# Nanobody variants against 6-carboxy-5,6,7,8-tetrahydropterin synthase

The target was bacterial 6-carboxy-5,6,7,8-tetrahydropterin synthase.

Target sequence: MPSRMTCRQVQSQRATSRGGGRVMGAGYAAPMPSQPSSQSTRHSVTVERQRLRFAAGHFATFADELEPIHGHNYDVFVEVVGPLTDESWVIDFSLLKRLTREVCETLDHKFLLQMDSRALTITDDDTHYLIQYQDELSYRLPKHDVAALPIDNSTAERLSQYIAGQLIEALQLSGPQGLARLRVGVEEMPGQAAWFETDL

Starting nanobody, numbered sequentially along the chain: EVQLVESGGGVVQPGGSLRLSCAASGFSIGPFILAWYRQAAGIERELIASISFSGGTQYVDSVKGRFTISRDNSENTMYLQMNSLRAEDTGLYYCARENFLLGEFAYWGQGTLVTVSS

Computed backbone of the complex, before any changes:
């Protein structure tokens, strides 16, 4: 089947049996505690963990300090809210998992480079990114090992926001119409996830 | 439906200033890169400024230092502050949302006209 080759080949600088109907935590047909009237009742679908992960290296800046290069196995969580189709589902679990996995593959085994950093000076030549911090640190990374991202810091919050944008574009091409909201979570350590949520 | 609506264009003298707005509806701008393009008569539409969702900005050399792109996610609006305007800045200004998967901007406004003349 197609590997979404265009997606994998283009995404280098911009800067995301257990499938099919299983939803972790159960109760996604139940309304949220603050649900509005019955006319506003929404249903949601969640996919998480199984093959929805990527291993990547990075460094972030905190309090003006650049941390050492290190990596995480990132887990990605996705929730989609929308109306039911004529077949009484919001979106096919297999489709949502596939789209999410394709985004993860663009980040997998890459260095996540924050191209909008205010703390780093990033230049490039034909084959490498050249990275300076306070004129003391100099990294030189082959471009093919880098996911160059439109983020100011490689935090889980910014990664969740980046992945959400990629998923929205994929859903617009391949997903059902009328979806209402998207939530994307990125976990870099068990129990420590950051979320981005947006209207569709 | 996704819509982008530009406003704020008008007639201004050289050296003057204008502020353009791009109001988005049908989607939240939060996770998207946004851009301004301009089209002068007889010339192809050109990218002049872009802003990432983390606030990183890029400008073409001809406007750098004179134009400032900004966004306000709570108002779902992008702006272009144009200072020290020149005759060559005359044109139709469009806002756009980037589509990373296709390598092109997928959604455009109808444009707002800026005329710089004495």
């Amino acid at each position: 089947m197609p590997s979404r080759m265009t997606c994998r080949q283009v995404q280098s600088q911009r800067a995301t049996s257990r499938g099919g109907g299983r939803v972790m935590g159960a109760g996604y047909a139940a309304p949220m505690p603050s649900q509005p009237s019955s006319q506003s009742t929404r249903h949601s679908v969640t996919v998480e963990r199984q093959r929805l992960r990527f291993a990547a290296g990075h460094f972030a800046t905190f309090a003006d300090e650049l941390e050492p290069i290190h990596g995480h196995n990132y887990d990605v969580f996705v929730e989609v809210v929308g109306p039911l189709t004529d077949e009484s589902w919001v979106i096919d679990f297999s489709l949502l998992k596939r789209l999410t996995r394709e985004v993860c593959e663009t980040l997998d085994h890459k260095f996540l480079l924050q191209m909008d950093s205010r703390a780093l000076t990033i230049t490039d030549d034909d084959t490498h990114y050249l990275i300076q911090y306070q004129d003391e640190l100099s990294y030189r990374l082959p471009k093919h090992d880098v996911a160059a991202l439109p983020i100011d810091n490689s935090t889980a919050e910014r990664l969740s926001q980046y992945i959400a944008g990629q998923l929205i574009e994929a859903l617009q091409l391949s997903g059902p119409q009328g979806l209402a909201r998207l939530r994307v979570g990125v976990e870099e350590m068990p129990g420590q996830a950051a979320w981005f949520e947006t209207d569709l | 439906e996704v819509q982008l609506v530009e406003s704020g264009g008008g007639v201004v003298q050289p050296g003057g200033s204008l502020r353009l707005s791009c109001a988005a509806s049908g989607f939240s701008i939060g996770p998207f890169i946004l851009a301004w393009y301009r089209q002068a008569a007889g010339i192809e539409r050109e990218l002049i400024a872009s802003i990432s969702f983390s606030g990183g900005t890029q400008y073409v050399d001809s406007v750098k230092g004179r134009f400032t792109i900004s966004r306000d996610n709570s108002e779902n609006t992008m702006y272009l502050q144009m200072n020290s305007l020149r005759a060559e800045d005359t044109g139709l200004y469009y806002c756009a949302r980037e589509n990373f998967l296709l390598g092109e901007f997928a959604y455009w406004g109808q444009g707002t006209l800026v005329t710089v003349s004495s």

All structures and binding effects described here were computed, not measured.

## Candidate 1

The nanobody mutations Ser52→Tyr, Arg97→Tyr and Phe100→Ser were together predicted to diminish binding sharply relative to the start. Ser52 in CDR2 had hydrogen-bonded to target Asp116. In CDR3, Arg97 had bonded to target Gln172 while Phe100 rested against target Gln166. The variant could not be placed reliably, so its contacts were unknown, and no single mutation could be blamed.

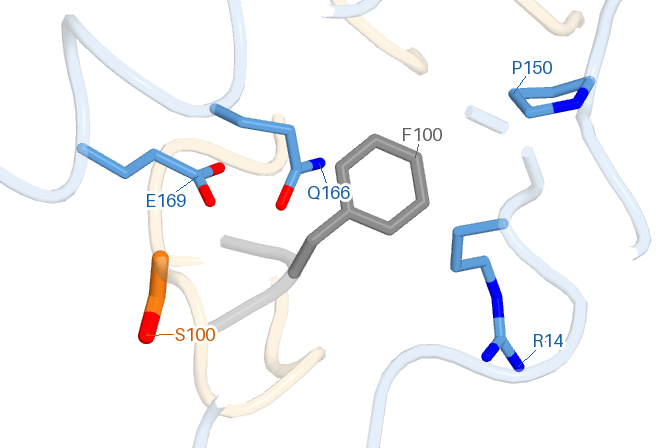
Phe100→Ser laid onto the earlier pose, with the old side chain gray, the new one orange and target residues, including Gln166 and Glu169, blue. These views use one predicted model apiece and draw its polar contacts as dashes; the description keeps to bonds found in a majority of the models.

## Candidate 2

Combining Pro31→Leu, Phe53→Ile and Arg97→His greatly diminished predicted binding. Pro31 in CDR1 had sat against target Gly165 and Phe196, and Phe53 in CDR2 against target Ile151, Gln161 and Tyr162. No dependable pose emerged. Extra bulk at 31, loss of the aromatic ring at 53 or shorter reach at 97 could each have contributed.

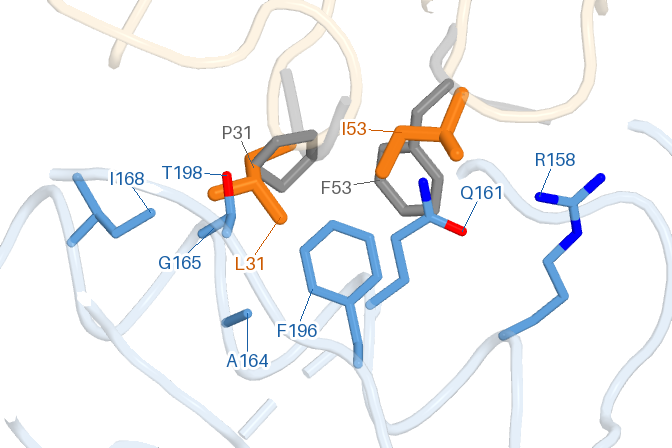
Phe53→Ile and Pro31→Leu overlaid on the earlier pose, near target Gln161, Gly165 and Phe196.

## Candidate 3

Ser54→Thr alone was predicted to diminish binding severely. This CDR2 serine had hydrogen-bonded to target Asp116 and to the backbone of target Pro150 and Asp152. Threonine retained the hydroxyl, yet the variant had no trustworthy placement. Its added methyl group probably crowded a tight polar site or turned the hydroxyl away from its partners.

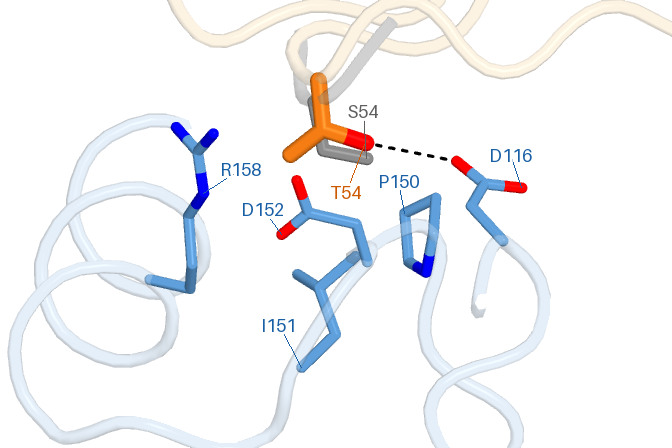
Ser54→Thr beside target Asp116, Pro150 and Asp152.

## Candidate 4

Leu101→Ile in CDR3 left predicted binding essentially unchanged. Leucine had leaned on target Ala170, whereas isoleucine only grazed target Gln166 in a shifted pose. The exact fit against Ala170 therefore seemed dispensable, at least with a similar hydrophobic side chain present. The start remained the running best.

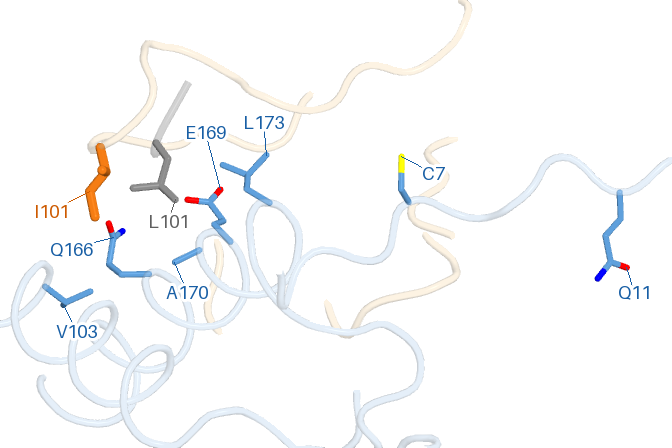
Leu101→Ile near target Gln166, Ala170 and Leu173.

## Candidate 5

With Phe32→Asn in CDR1, binding was predicted to diminish steeply. The phenyl ring had lain against Ile168 and Glu169 on a target helix, and the variant found no convincing pose. A small polar amide was probably a poor substitute for a broad ring covering nonpolar parts of that helix.

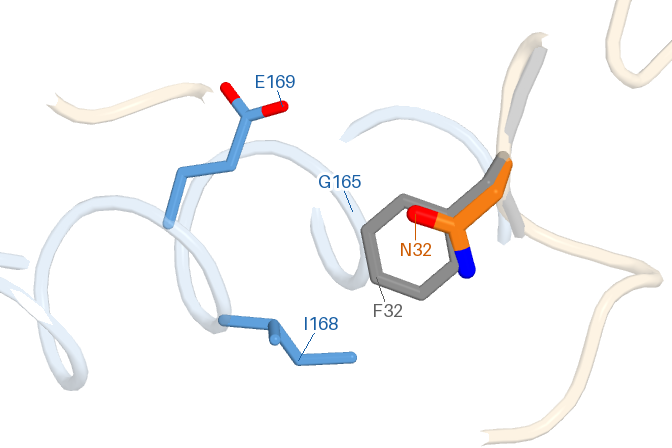
Phe32→Asn superimposed on the earlier pose, with target Gly165, Ile168 and Glu169.

## Candidate 6

Ser52→Tyr, Phe53→Tyr and Asn99→Arg jointly diminished computed binding by a wide margin. Ser52 had contacted target Asp116 and Pro150, Phe53 had nestled by target Tyr162, and Asn99 in CDR3 had touched target Glu169. Every replacement was larger, making crowding plausible, although the pose was too uncertain to show it. Any attraction between the new arginine and target Glu169 was evidently insufficient.

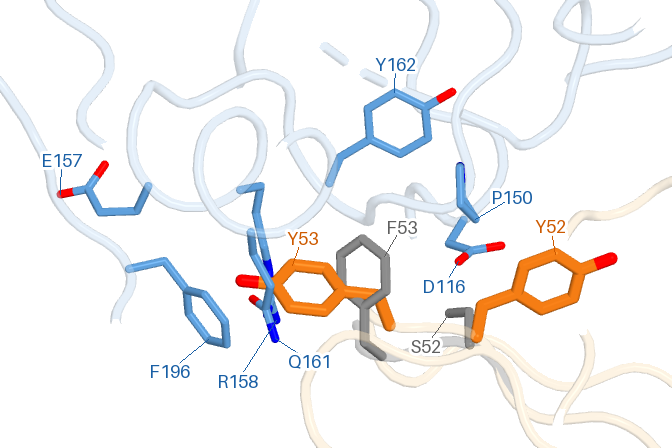
Phe53→Tyr and Ser52→Tyr on the earlier pose, with target Asp116, Pro150, Gln161 and Tyr162.

## Candidate 7

The CDR3 pair Leu101→Gly and Tyr107→Phe was predicted to diminish binding greatly. Glycine removed the side chain that had met target Ala170, and phenylalanine removed the hydroxyl from a residue that had only brushed target Gln172. No reliable complex resulted. Lost hydrophobic surface and a looser loop offered one explanation, but the hydroxyl might also have mattered.

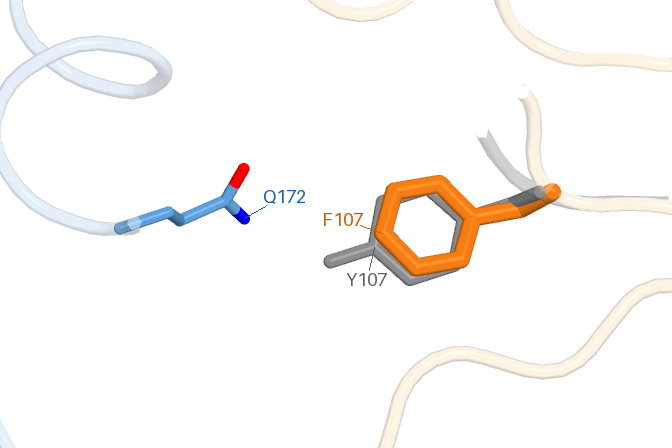
Tyr107→Phe mapped onto the earlier pose beside target Gln172.

## Candidate 8

Asn99→Gly, Phe100→Pro and Leu101→Asp together diminished predicted binding. The original CDR3 stretch had followed the target helix across Gln166, Glu169 and Ala170, and its replacement could not be positioned with certainty. Aspartate may have been repelled by target Glu169, or glycine may have loosened the loop, but the effects were not separable.

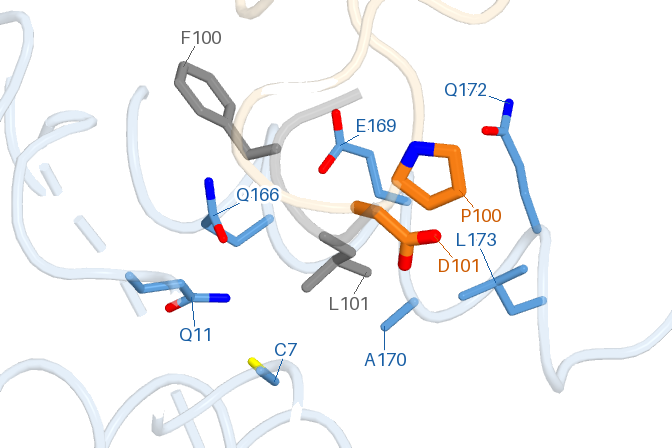
Phe100→Pro and Leu101→Asp set on the earlier pose, near target Gln166, Glu169 and Ala170.

## Candidate 9

On its own, Pro31→His was predicted to diminish binding drastically. Proline had fitted against target Gly165 and Phe196, while histidine gave no settled pose. Because glycine leaves a shallow hollow on a helix, a compact ring probably suited this spot better than a larger polar one. Proline may also have held CDR1 in shape.

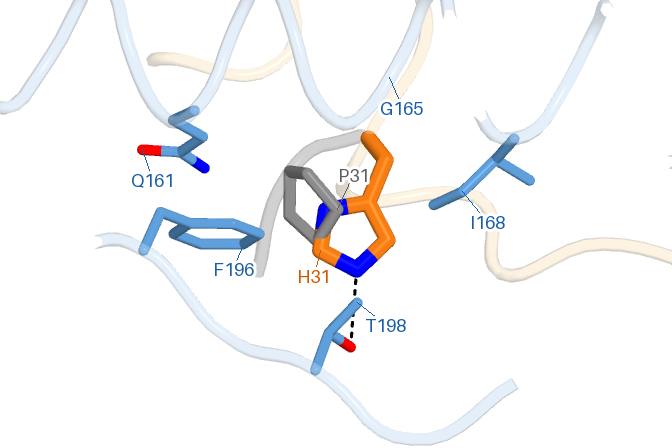
Pro31→His with target Gly165, Ile168 and Phe196.

## Candidate 10

Ser28→Glu, Gly56→Tyr and Phe100→Tyr made no appreciable difference to predicted binding. In CDR1, Glu28 turned a faint contact with target Thr198 into a hydrogen bond but brought its negative charge near target Asp199. Tyr56 in CDR2 pressed on target Asp116, which glycine had only skimmed. Tyr100 met target Pro150 and Gln166 but lacked the earlier backbone bond to target Glu169.

As the pose shifted, binder Arg97 gained a salt bridge to target Glu169, while Ser54 lost its bond to target Asp152 and Leu101 left target Ala170. Gains and losses apparently cancelled, and the start remained the running best.

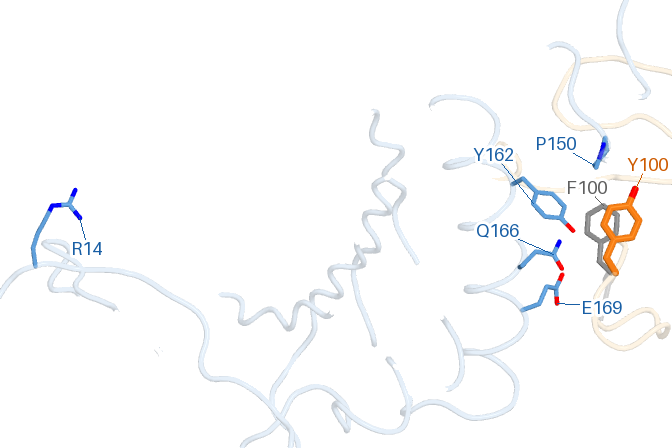
Phe100→Tyr near target Pro150, Gln166 and Glu169.

## Candidate 11

Gly30→Glu, Phe100→Pro and Gly103→Lys were together predicted to boost binding strongly, and this candidate became the running best. Glu30 in CDR1 kept the backbone hydrogen bond to target Gln161 and added contact with target Phe196. Pro100 gave up the backbone bond to target Glu169 but lay against that residue and target Gln166. Lys103 in CDR3, like the glycine before it, made no lasting target contact.

The pose moved, and binder Arg97 formed a salt bridge with target Glu169. Added contact surface and a stiffer CDR3 may have helped, although no mutation could be credited individually.

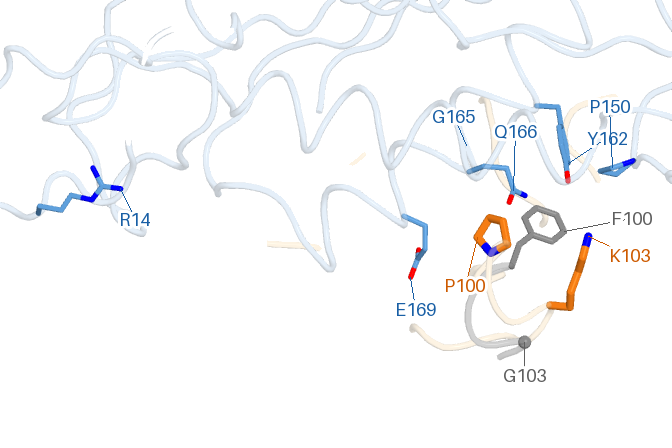
Phe100→Pro and Gly103→Lys with target Tyr162, Gln166 and Glu169.

## Candidate 12

Introduced into the new running best, Pro31→Gln diminished predicted binding sharply. Proline had still been seated against target Gly165 and Phe196, and glutamine yielded no credible placement. As with histidine, a longer polar side chain seemed unable to reproduce proline's close, rigid fit.

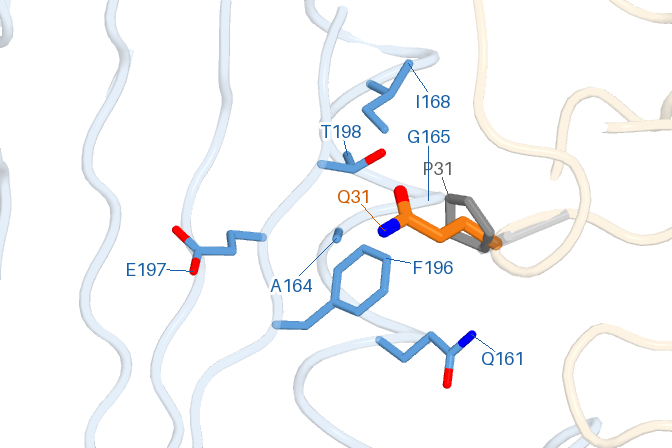
Pro31→Gln overlaid on the earlier pose, near target Gln161, Gly165 and Phe196.

## Candidate 13

The set Ser52→Thr, Gly56→Ala and Arg97→Trp was predicted to diminish binding heavily. Tryptophan could not replace Arg97's salt bridge to target Glu169, and the hydrogen bond to target Gln172 was also at risk. The CDR2 mutations each added a methyl group near target Asp116, the hydrogen-bond partner of Ser52. Without a dependable pose, both lost charge and crowding remained possible causes.

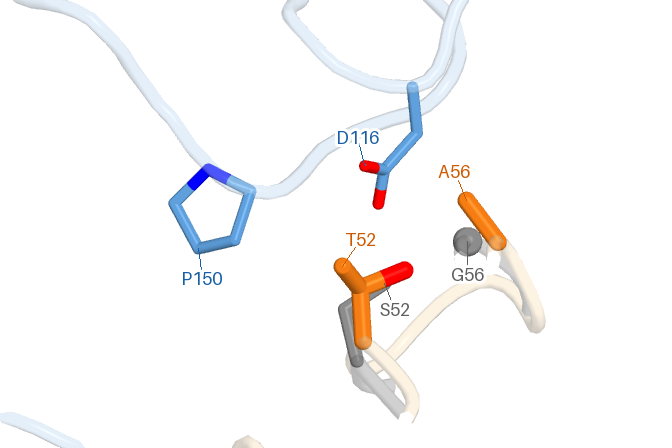
Ser52→Thr and Gly56→Ala placed on the earlier pose, beside target Asp116 and Pro150.

## Candidate 14

Pro31→Trp greatly diminished modelled binding. Tryptophan touched target Gln161 and Phe196 and hydrogen-bonded to target Thr198, but lacked proline's contact with target Gly165. In the altered pose, binder Glu30 lost its hold on target Gln161 and Phe196, and binder Phe32 lost contact with target Gly165. The large ring appeared to make its own contacts at the expense of the surrounding loop.

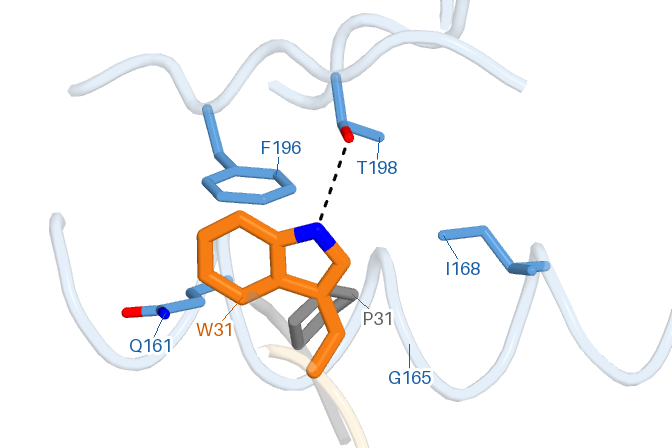
Pro31→Trp among target Gln161, Gly165, Phe196 and Thr198.

## Candidate 15

Tyr107→His was predicted to boost binding and was carried into the running best. Tyrosine had made only glancing contact with target Glu169 and Gln172, whereas histidine hydrogen-bonded to Glu169 as the pose adjusted. Giving this acidic residue another well-placed donor was the likely benefit.

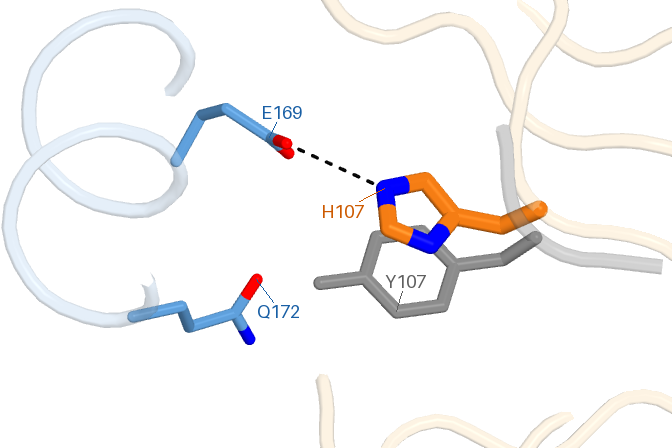
Tyr107→His beside target Glu169 and Gln172.

## Candidate 16

With Phe53→Trp and Asn99→Pro, predicted binding diminished severely. Phe53 had fitted among target Pro150, Ile151, Gln161 and Tyr162, and Asn99 had by now formed a hydrogen bond to target Glu169. The variant's position was unresolved. Tryptophan may have been too large for its site, while proline could not donate that bond and may have distorted CDR3.

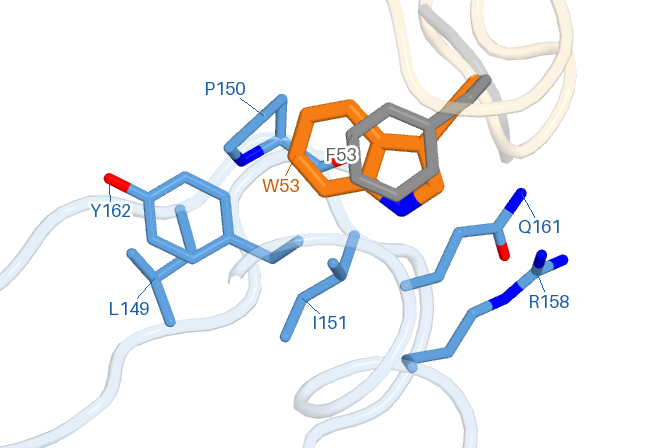
Phe53→Trp superimposed on the earlier pose, with target Pro150, Ile151, Gln161 and Tyr162.

## Candidate 17

Ile33→Asn and the reversion His107→Tyr together boosted predicted binding, and both were kept. Asn33 in CDR1 lay against target Pro150, as isoleucine had. In a shifted pose, the restored Tyr107 both hydrogen-bonded to and rested on target Glu169. Binder Ser54 gained contact with target Arg158, while binder Arg97 lost its bond to target Gln172.

This sequence differed from candidate 11 only by Ile33→Asn, so its advantage over that design traced to asparagine. That residue's own contact did not explain the gain, which may have come from reseating the loops.

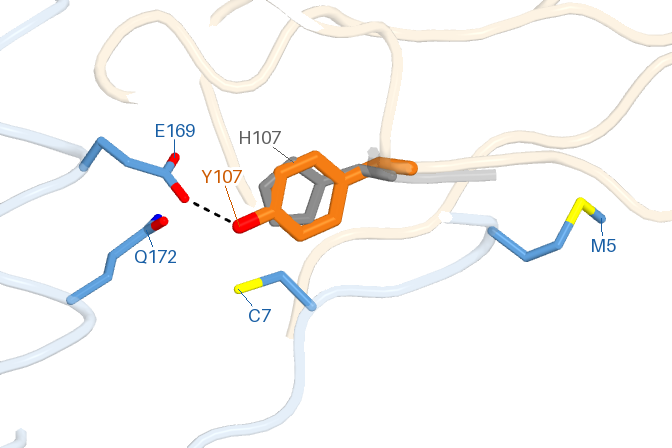
His107→Tyr near target Glu169 and Gln172.

## The best design

Candidate 17 was the best overall: EVQLVESGGGVVQPGGSLRLSCAASGFSIEPFNLAWYRQAAGIERELIASISFSGGTQYVDSVKGRFTISRDNSENTMYLQMNSLRAEDTGLYYCARENPLLKEFAYWGQGTLVTVSS

It carried Gly30→Glu, Ile33→Asn, Phe100→Pro and Gly103→Lys, which together were predicted to boost binding greatly over the start. Its interface was modelled with confidence and also included a salt bridge between binder Glu104 and target Arg4.

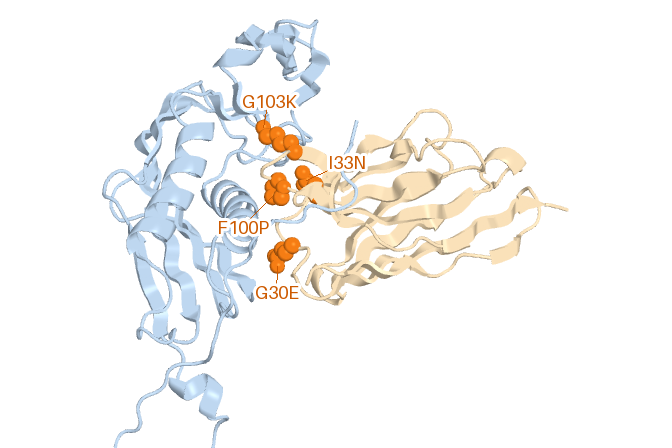
The whole final complex, with the target pale blue, the binder pale orange and side chains that differ from the start as orange spheres.

## What this target wants from a binder

In CDR1, the predictions favored compact Pro31 against target Gly165 and Phe196, and aromatic Phe32 against target Ile168. Asparagine was preferred to isoleucine at 33. In CDR2, they favored small Ser54, bonding to target Asp116 and the nearby backbone. Ser52 and Phe53 also seemed worth keeping, though they were changed only in combinations.

In CDR3, the favored designs surrounded target Glu169 with a positive charge at 97 and hydrogen-bond donors at 99 and 107, while nonpolar Pro100 and Leu101 lay along the target helix. Isoleucine was tolerated at 101. Glu30, Pro100 and Lys103 were supported only as a group.

The predictions most clearly disfavored larger side chains at binder position 31, a small polar residue at 32 and even an extra methyl group at 54. Every combination that removed Arg97 or Asn99, enlarged Ser52 or took the hydrophobic side chain from 101 also diminished predicted binding.